# Substitutions at the interface of a minibinder with serine acetyltransferase

The target was a serine acetyltransferase from the Terrabacteria group, or possibly one domain of it. Its site was a helical surface rich in leucine and phenylalanine, with arginines alongside.

Target sequence: MFMVLAYRLLDEENKKLVDADATRYTKWDKTEKLSRAGVVRKALKYKEFRSVILFRLRKGGRLARIFGRLGSLFYPTYKSIELGGEIGGGIYVSHSFSAVYAMAGKNLRIGPGVVVGRVGKYFPHIGDNVYLAANSTVIGNVKIGNNVIVGAGSVVTKDIPDNSVVVGNPARVIREIREDDFTELM

Starting minibinder, 70 residues: GPEKERLLAILEDEKMRLARQAMRVADRLIPAQDGGENNPEVQRDYELAERLVPEGEVVAEKIEAVLEAN

Predicted starting complex, target first:
Amino acid sequence: MFMVLAYRLLDEENKKLVDADATRYTKWDKTEKLSRAGVVRKALKYKEFRSVILFRLRKGGRLARIFGRLGSLFYPTYKSIELGGEIGGGIYVSHSFSAVYAMAGKNLRIGPGVVVGRVGKYFPHIGDNVYLAANSTVIGNVKIGNNVIVGAGSVVTKDIPDNSVVVGNPARVIREIREDDFTELM
Amino acid sequence: GPEKERLLAILEDEKMRLARQAMRVADRLIPAQDGGENNPEVQRDYELAERLVPEGEVVAEKIEAVLEAN
Repeated sequence: MFMVLAYRLLDEENKKLVDADATRYTKWDKTEKLSRAGVVRKALKYKEFRSVILFRLRKGGRLARIFGRLGSLFYPTYKSIELGGEIGGGIYVSHSFSAVYAMAGKNLRIGPGVVVGRVGKYFPHIGDNVYLAANSTVIGNVKIGNNVIVGAGSVVTKDIPDNSVVVGNPARVIREIREDDFTELM
Repeated sequence: GPEKERLLAILEDEKMRLARQAMRVADRLIPAQDGGENNPEVQRDYELAERLVPEGEVVAEKIEAVLEAN
């Protein structure tokens, strides 16, 4: 089974990242302990998680990179989710048709149709606990802080401070993060 | 139609043979990842695995072409 092999090919650093990624697919089952079998079961269930695992394989050693590229033979629909740059553990991709090229921290959440585009060789920088909601866009050499919600359909072209909710095109801060927003960020 | 379905089945079989070959190579290479760099058998397995990528891409492209054909 390809996902069993994919998990075995992860080096220790990327295995830690994938284990953190897997926790984003257990939001309502808090009693499940992480194990190799548990992570593989989630990869079999969630196609978006499979795309994340393939991205992490392409960051590994020679054998892992080879098999990260072979993933398109087994799961051709993964072309609808593009990931690039350096992305911390706990990324959650809830749906398809997103392209995210970023230098990002932990617990990034990506809604459907999200575009994060680099300019030349420069990726946008995104902090920890950021939610990019449906059809949002981040363009250019921008820095998004920690604990940020980018509202659906918003276009980010300037830096966003920590603890912000932004909406619009161009995106503007409409309020600070509240305690009840952390459900969206997790 | 029936002709399209038969061609896709043939191509899918080719894809699965390549996938099984890649998995067998990976099973040999996983225990050798450290310290096998100068071993000729390990290097041949790496070269085989690397050749399987473009072969698989060709098969995948053929499948896409058949799915898009009228």

Initially, binder helix 1 lay against target residues including Leu5, Leu63, Phe67 and Phe74, and its Asp27 formed a salt bridge with target Arg8. Helix 2 covered target Arg62, Leu63, Ile66 and Leu70. All structures and binding outcomes described here were computed, and none was measured. Each variant was made from, and compared with, the best design so far, termed the reference. Substitutions always refer to the binder.

## Helix 2 and the preceding loop

Glutamate in place of Gln43 was predicted to be helpful. The glutamine had only grazed target Arg62, whereas glutamate formed a salt bridge with it. Adding a complementary charge at almost the same size probably explained the gain, and this variant became the reference.

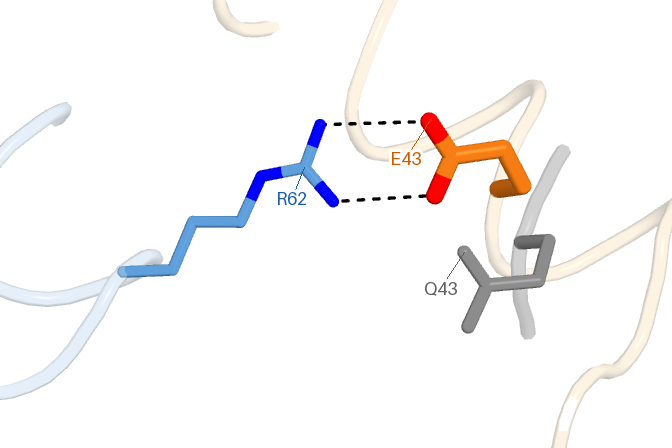
Glutamate in place of Gln43 beside target Arg62, with the old side chain gray, the new one orange and the target blue, as in all close-ups. The close-ups each come from a single predicted structure, whose polar contacts are dashed; the text follows the consensus of the predictions, so the two can differ.

Proline in place of Leu52 was predicted to be very harmful. The leucine had made only marginal contact with target Leu70, yet the variant could not be placed reliably on the target. Proline lacks the backbone NH needed for helical hydrogen bonding and may have distorted helix 2.

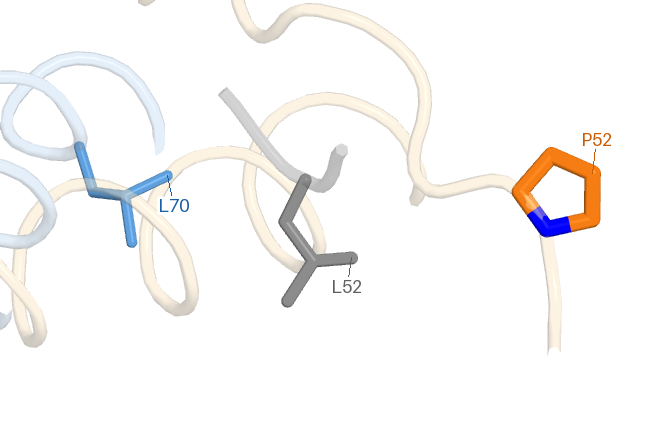
Proline in place of Leu52, overlaid on the earlier pose, with target Leu70.

Isoleucine in place of Glu50, combined with methionine in place of Leu52, was predicted to be severely harmful. The binding geometry became uncertain. Glu50 had paired with target Arg62 and rested against target Ile66, making its loss a likelier cause than the change at peripheral Leu52, although neither substitution was isolated.

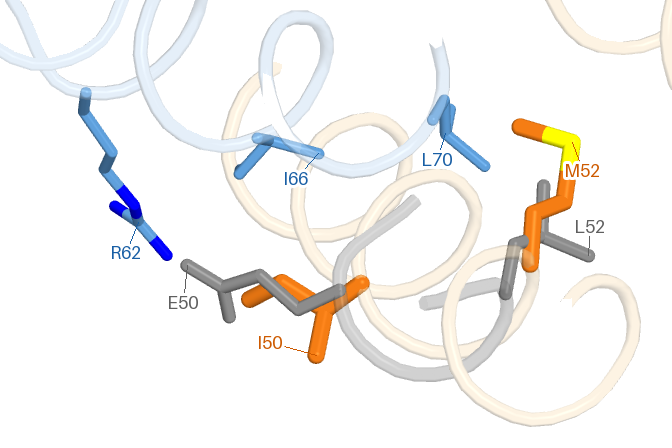
Isoleucine in place of Glu50 and methionine in place of Leu52, with target Arg62, Ile66 and Leu70.

In the loop, isoleucine in place of Glu37 was predicted to be helpful, and it was carried forward. Neither side chain engaged the target consistently, but binder Glu57 gained a salt bridge with target Arg69. The benefit was presumably indirect, by a route the contacts did not reveal.

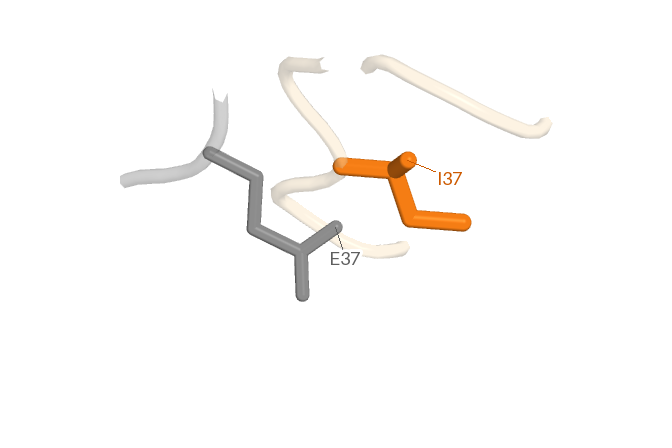
Isoleucine in place of Glu37, with the old binder overlaid on the new pose.

A variant with phenylalanine in place of Tyr46 and arginine in place of Glu50 was predicted to be strongly harmful. Phenylalanine kept the tyrosine's contacts with target Arg62 and Leu63 but lost target Ile66. The new arginine only brushed Ile66 and could not replace the glutamate's salt bridge. The binder shifted, separating its Met23 from target Phe74 and its Gln33 from target Leu63. Repulsion between binder Arg50 and target Arg62 was plausible, but the missing tyrosine hydroxyl may also have mattered.

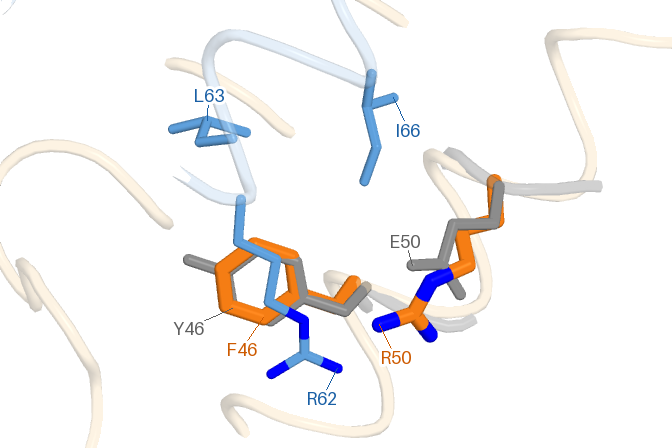
Phenylalanine in place of Tyr46 and arginine in place of Glu50, with target Arg62, Leu63 and Ile66.

Together, glutamate in place of Ala60 and glutamine in place of Glu64 were predicted to be very harmful. The original residues had lightly touched target Ser72 and Thr77, respectively, and the variant gave no dependable arrangement. A larger, charged residue may have fitted poorly at position 60, but the two effects were not separated.

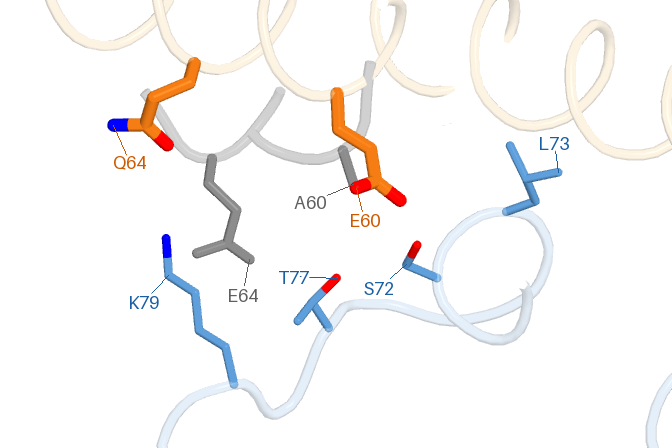
Glutamate in place of Ala60 and glutamine in place of Glu64, overlaid on the earlier pose, with target Ser72, Leu73, Thr77 and Lys79.

## Around target Arg62 and Leu63

Asparagine in place of Gln33, in helix 1, was predicted to be harmful. It shortened the side chain by one methylene while keeping the amide. Both residues lay against target Leu63, so the contacts did not explain the loss.

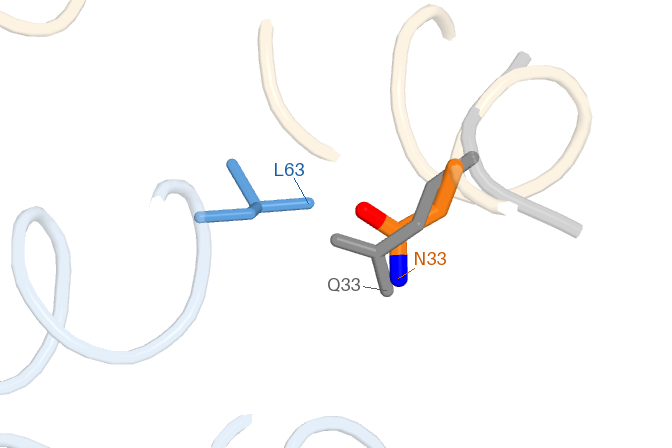
Asparagine in place of Gln33, with target Leu63.

Tyrosine in place of Glu50 was predicted to be highly harmful, and left the binder's position unresolved. A bulky neutral ring could not reproduce the salt bridge to target Arg62 and may have crowded target Ile66. This single substitution supported the importance of Glu50 suggested by the earlier pairs.

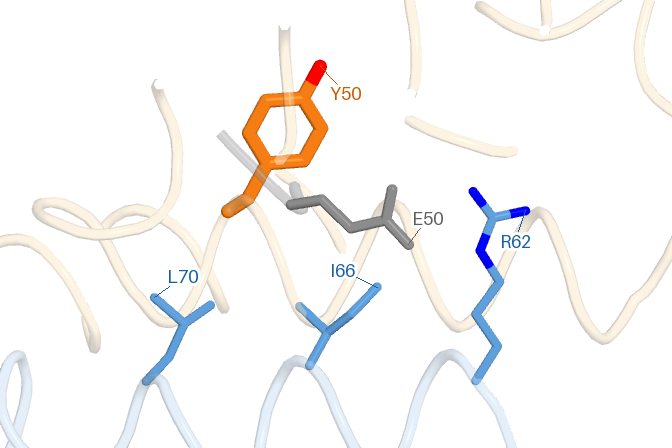
Tyrosine in place of Glu50, overlaid on the earlier pose, with target Arg62, Ile66 and Leu70.

The combination of lysine in place of Glu43 and aspartate in place of Glu50 was predicted to be severely harmful. Both glutamates had formed salt bridges with target Arg62, and no reliable complex emerged without them. Charge reversal at position 43, shorter reach at position 50, or both could have been responsible.

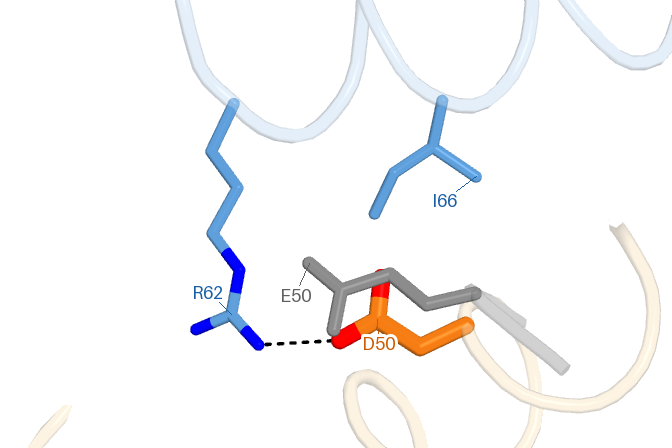
Aspartate in place of Glu50, with target Arg62 and Ile66.

## The hydrophobic face and its margins

Leucine in place of Asp27, with glutamine in place of Glu64, was predicted to be helpful. In the reference, Asp27 no longer held its initial salt bridge, while the new leucine lightly touched target Leu5 and Phe67. Position 64 lost its faint contact with target Thr77.

The binder also shifted. Its Lys15 gained a hydrogen bond to the backbone of target Leu73, and its Met16 and Met23 reached target Phe74 and Phe2, respectively. In exchange, binder Leu18, Ala22 and Met23 left target Leu73, Phe67 and Leu5, respectively. Leucine plausibly suited these nonpolar surroundings better than an unpaired charge, although neither substitution could be credited alone. Both entered the reference.

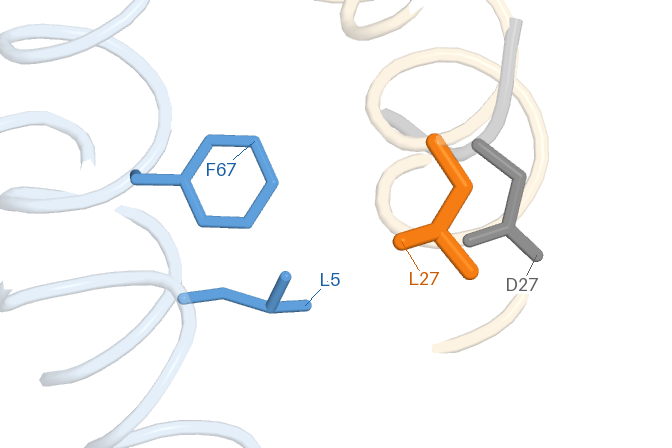
Leucine in place of Asp27, with target Leu5 and Phe67 and the old binder overlaid on the new pose.

Lysine in place of Val53 was predicted to be very harmful. Valine had nestled against target Arg69 and Leu70, and the variant had no well-defined placement. A long, positive side chain probably suited neither the neighbouring arginine nor the nonpolar leucine.

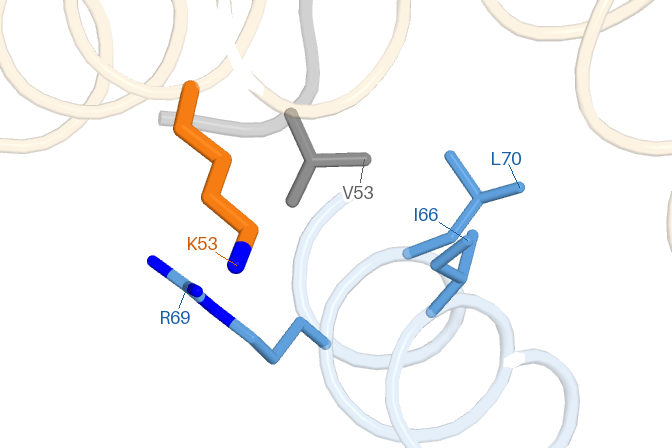
Lysine in place of Val53, overlaid on the earlier pose, with target Ile66, Arg69 and Leu70.

Glutamate in place of Ile10 was predicted to be harmless but brought no gain, and was not retained. Neither residue made lasting contact with the target, which probably explained the tolerance. Binder Glu50 lost its packing against target Arg62, though not its salt bridge.

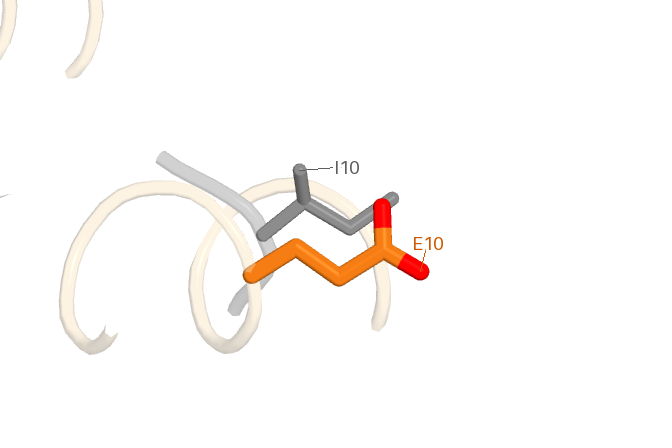
Glutamate in place of Ile10.

With valine in place of Leu29, the predicted effect was strongly harmful. The leucine had leaned on target Leu63, and the variant could not be positioned with confidence. Valine is shorter and less favourable in helices, so it may have weakened both this contact and helix 1.

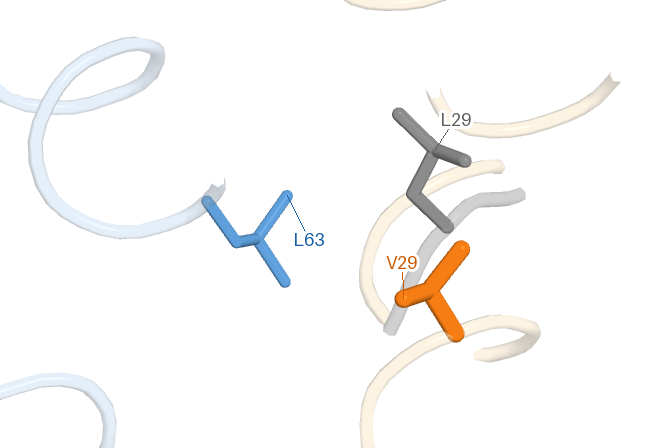
Valine in place of Leu29, with target Leu63.

Asparagine in place of both Glu12 and Gln33 was predicted to be harmless, and the reference was kept. Position 12 remained free of persistent target contacts, and position 33 still met target Leu63. The earlier penalty for Asn33 may therefore have depended on the background design or been offset here by Asn12.

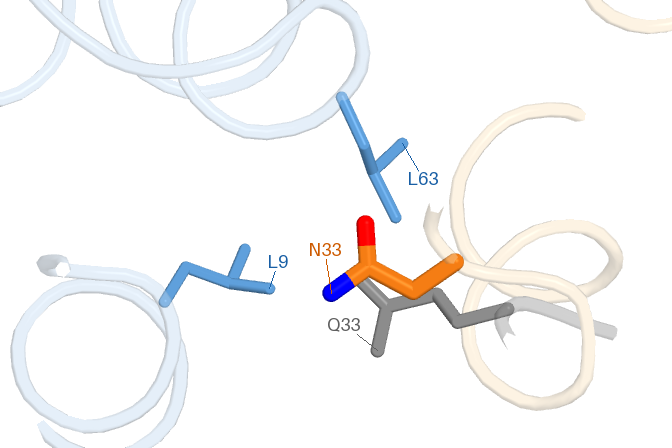
Asparagine in place of Gln33, with target Leu9 and Leu63.

A variant carrying proline in place of Asp13 and valine in place of Ile30 was predicted to be severely harmful, and yielded no trustworthy binding geometry. Asp13 had not engaged the target, whereas Ile30 had sat against target Leu5 and Phe67. Helix disruption by proline and reduced packing by the smaller valine were both possible causes.

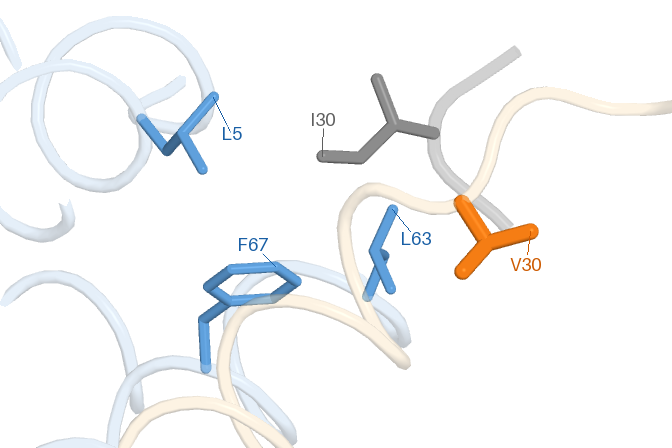
Valine in place of Ile30, overlaid on the earlier pose, with target Leu5, Leu63 and Phe67.

Arginine in place of Met23 was predicted to be highly harmful. Methionine had fitted among target Phe2, Phe67, Leu70 and Phe74. Arginine merely skimmed target Met1 and Leu5, probably because its charge was costly to bury in that cluster. Binder Ala22, Ala26 and Ile30 gained contacts, but binder Lys15 lost its hydrogen bond, and binder Met16 and Ala19 parted from target Phe74 and Leu73, respectively.

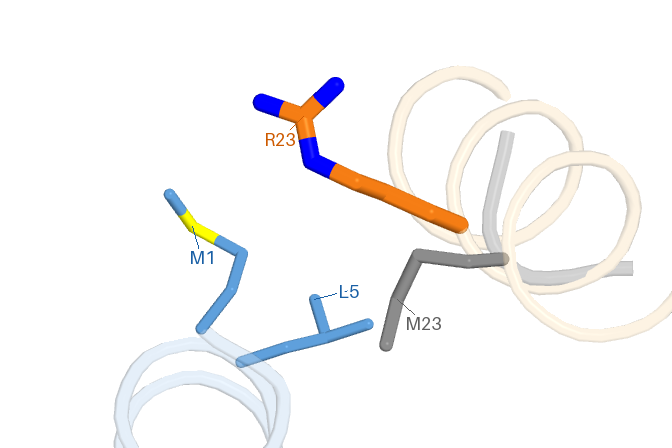
Arginine in place of Met23, with target Met1 and Leu5 and the old binder overlaid on the new pose.

## Helix 2 beside target Arg62

Aspartate in place of Glu47 was predicted to be very harmful. It turned a glancing contact with target Arg62 into a salt bridge, while binder Leu18 and Met23 regained target Leu73 and Leu5, respectively. However, the hydrogen bond from binder Lys15 disappeared, binder Met16 left target Phe74, and Met23 left target Leu70. These distant losses may have outweighed the new ion pair.

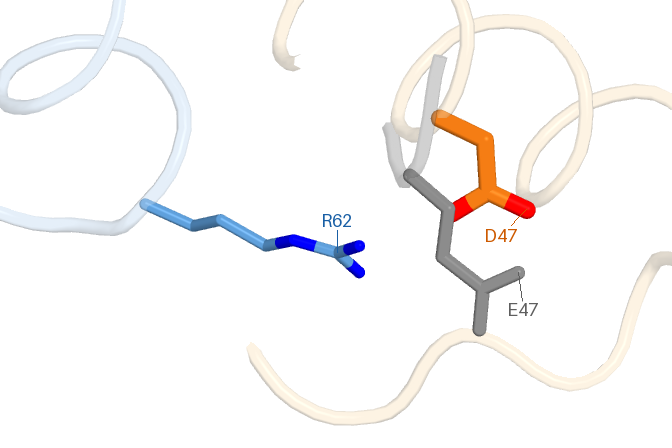
Aspartate in place of Glu47, with target Arg62.

## The whole interface

The best design carried leucine in place of Asp27, isoleucine in place of Glu37, glutamate in place of Gln43 and glutamine in place of Glu64. It was predicted to be far better than the starting design, with a confidently modelled interface.

Final sequence: GPEKERLLAILEDEKMRLARQAMRVALRLIPAQDGGINNPEVERDYELAERLVPEGEVVAEKIQAVLEAN

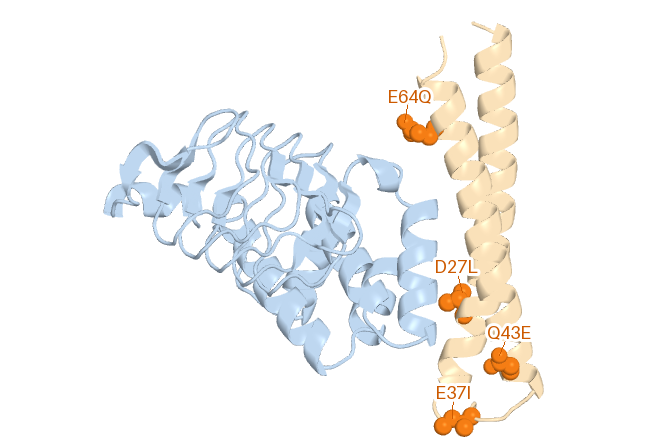
The final complex, with the target pale blue, the binder pale orange and side chains differing from the start as orange spheres.

On binder helix 1, the predictions favoured nonpolar side chains with sufficient reach: Met23 within the target's phenylalanine cluster, Leu29 against target Leu63 and, less certainly, Ile30 and Leu27 near target Leu5 and Phe67. Binder Lys15, Met16 and Ala19 completed this face at target Leu73 and Phe74. On helix 2, they favoured glutamates at positions 43 and 50 for target Arg62 and at 57 for target Arg69, with binder Tyr46, Ala49 and Val53 covering the adjacent nonpolar surface.

The predictions disfavoured positive charge at binder positions 23 and 53, replacement of Glu50, shortening of Leu29 or Glu47, and proline within the helices. An added salt bridge was not sufficient when packing elsewhere was disturbed.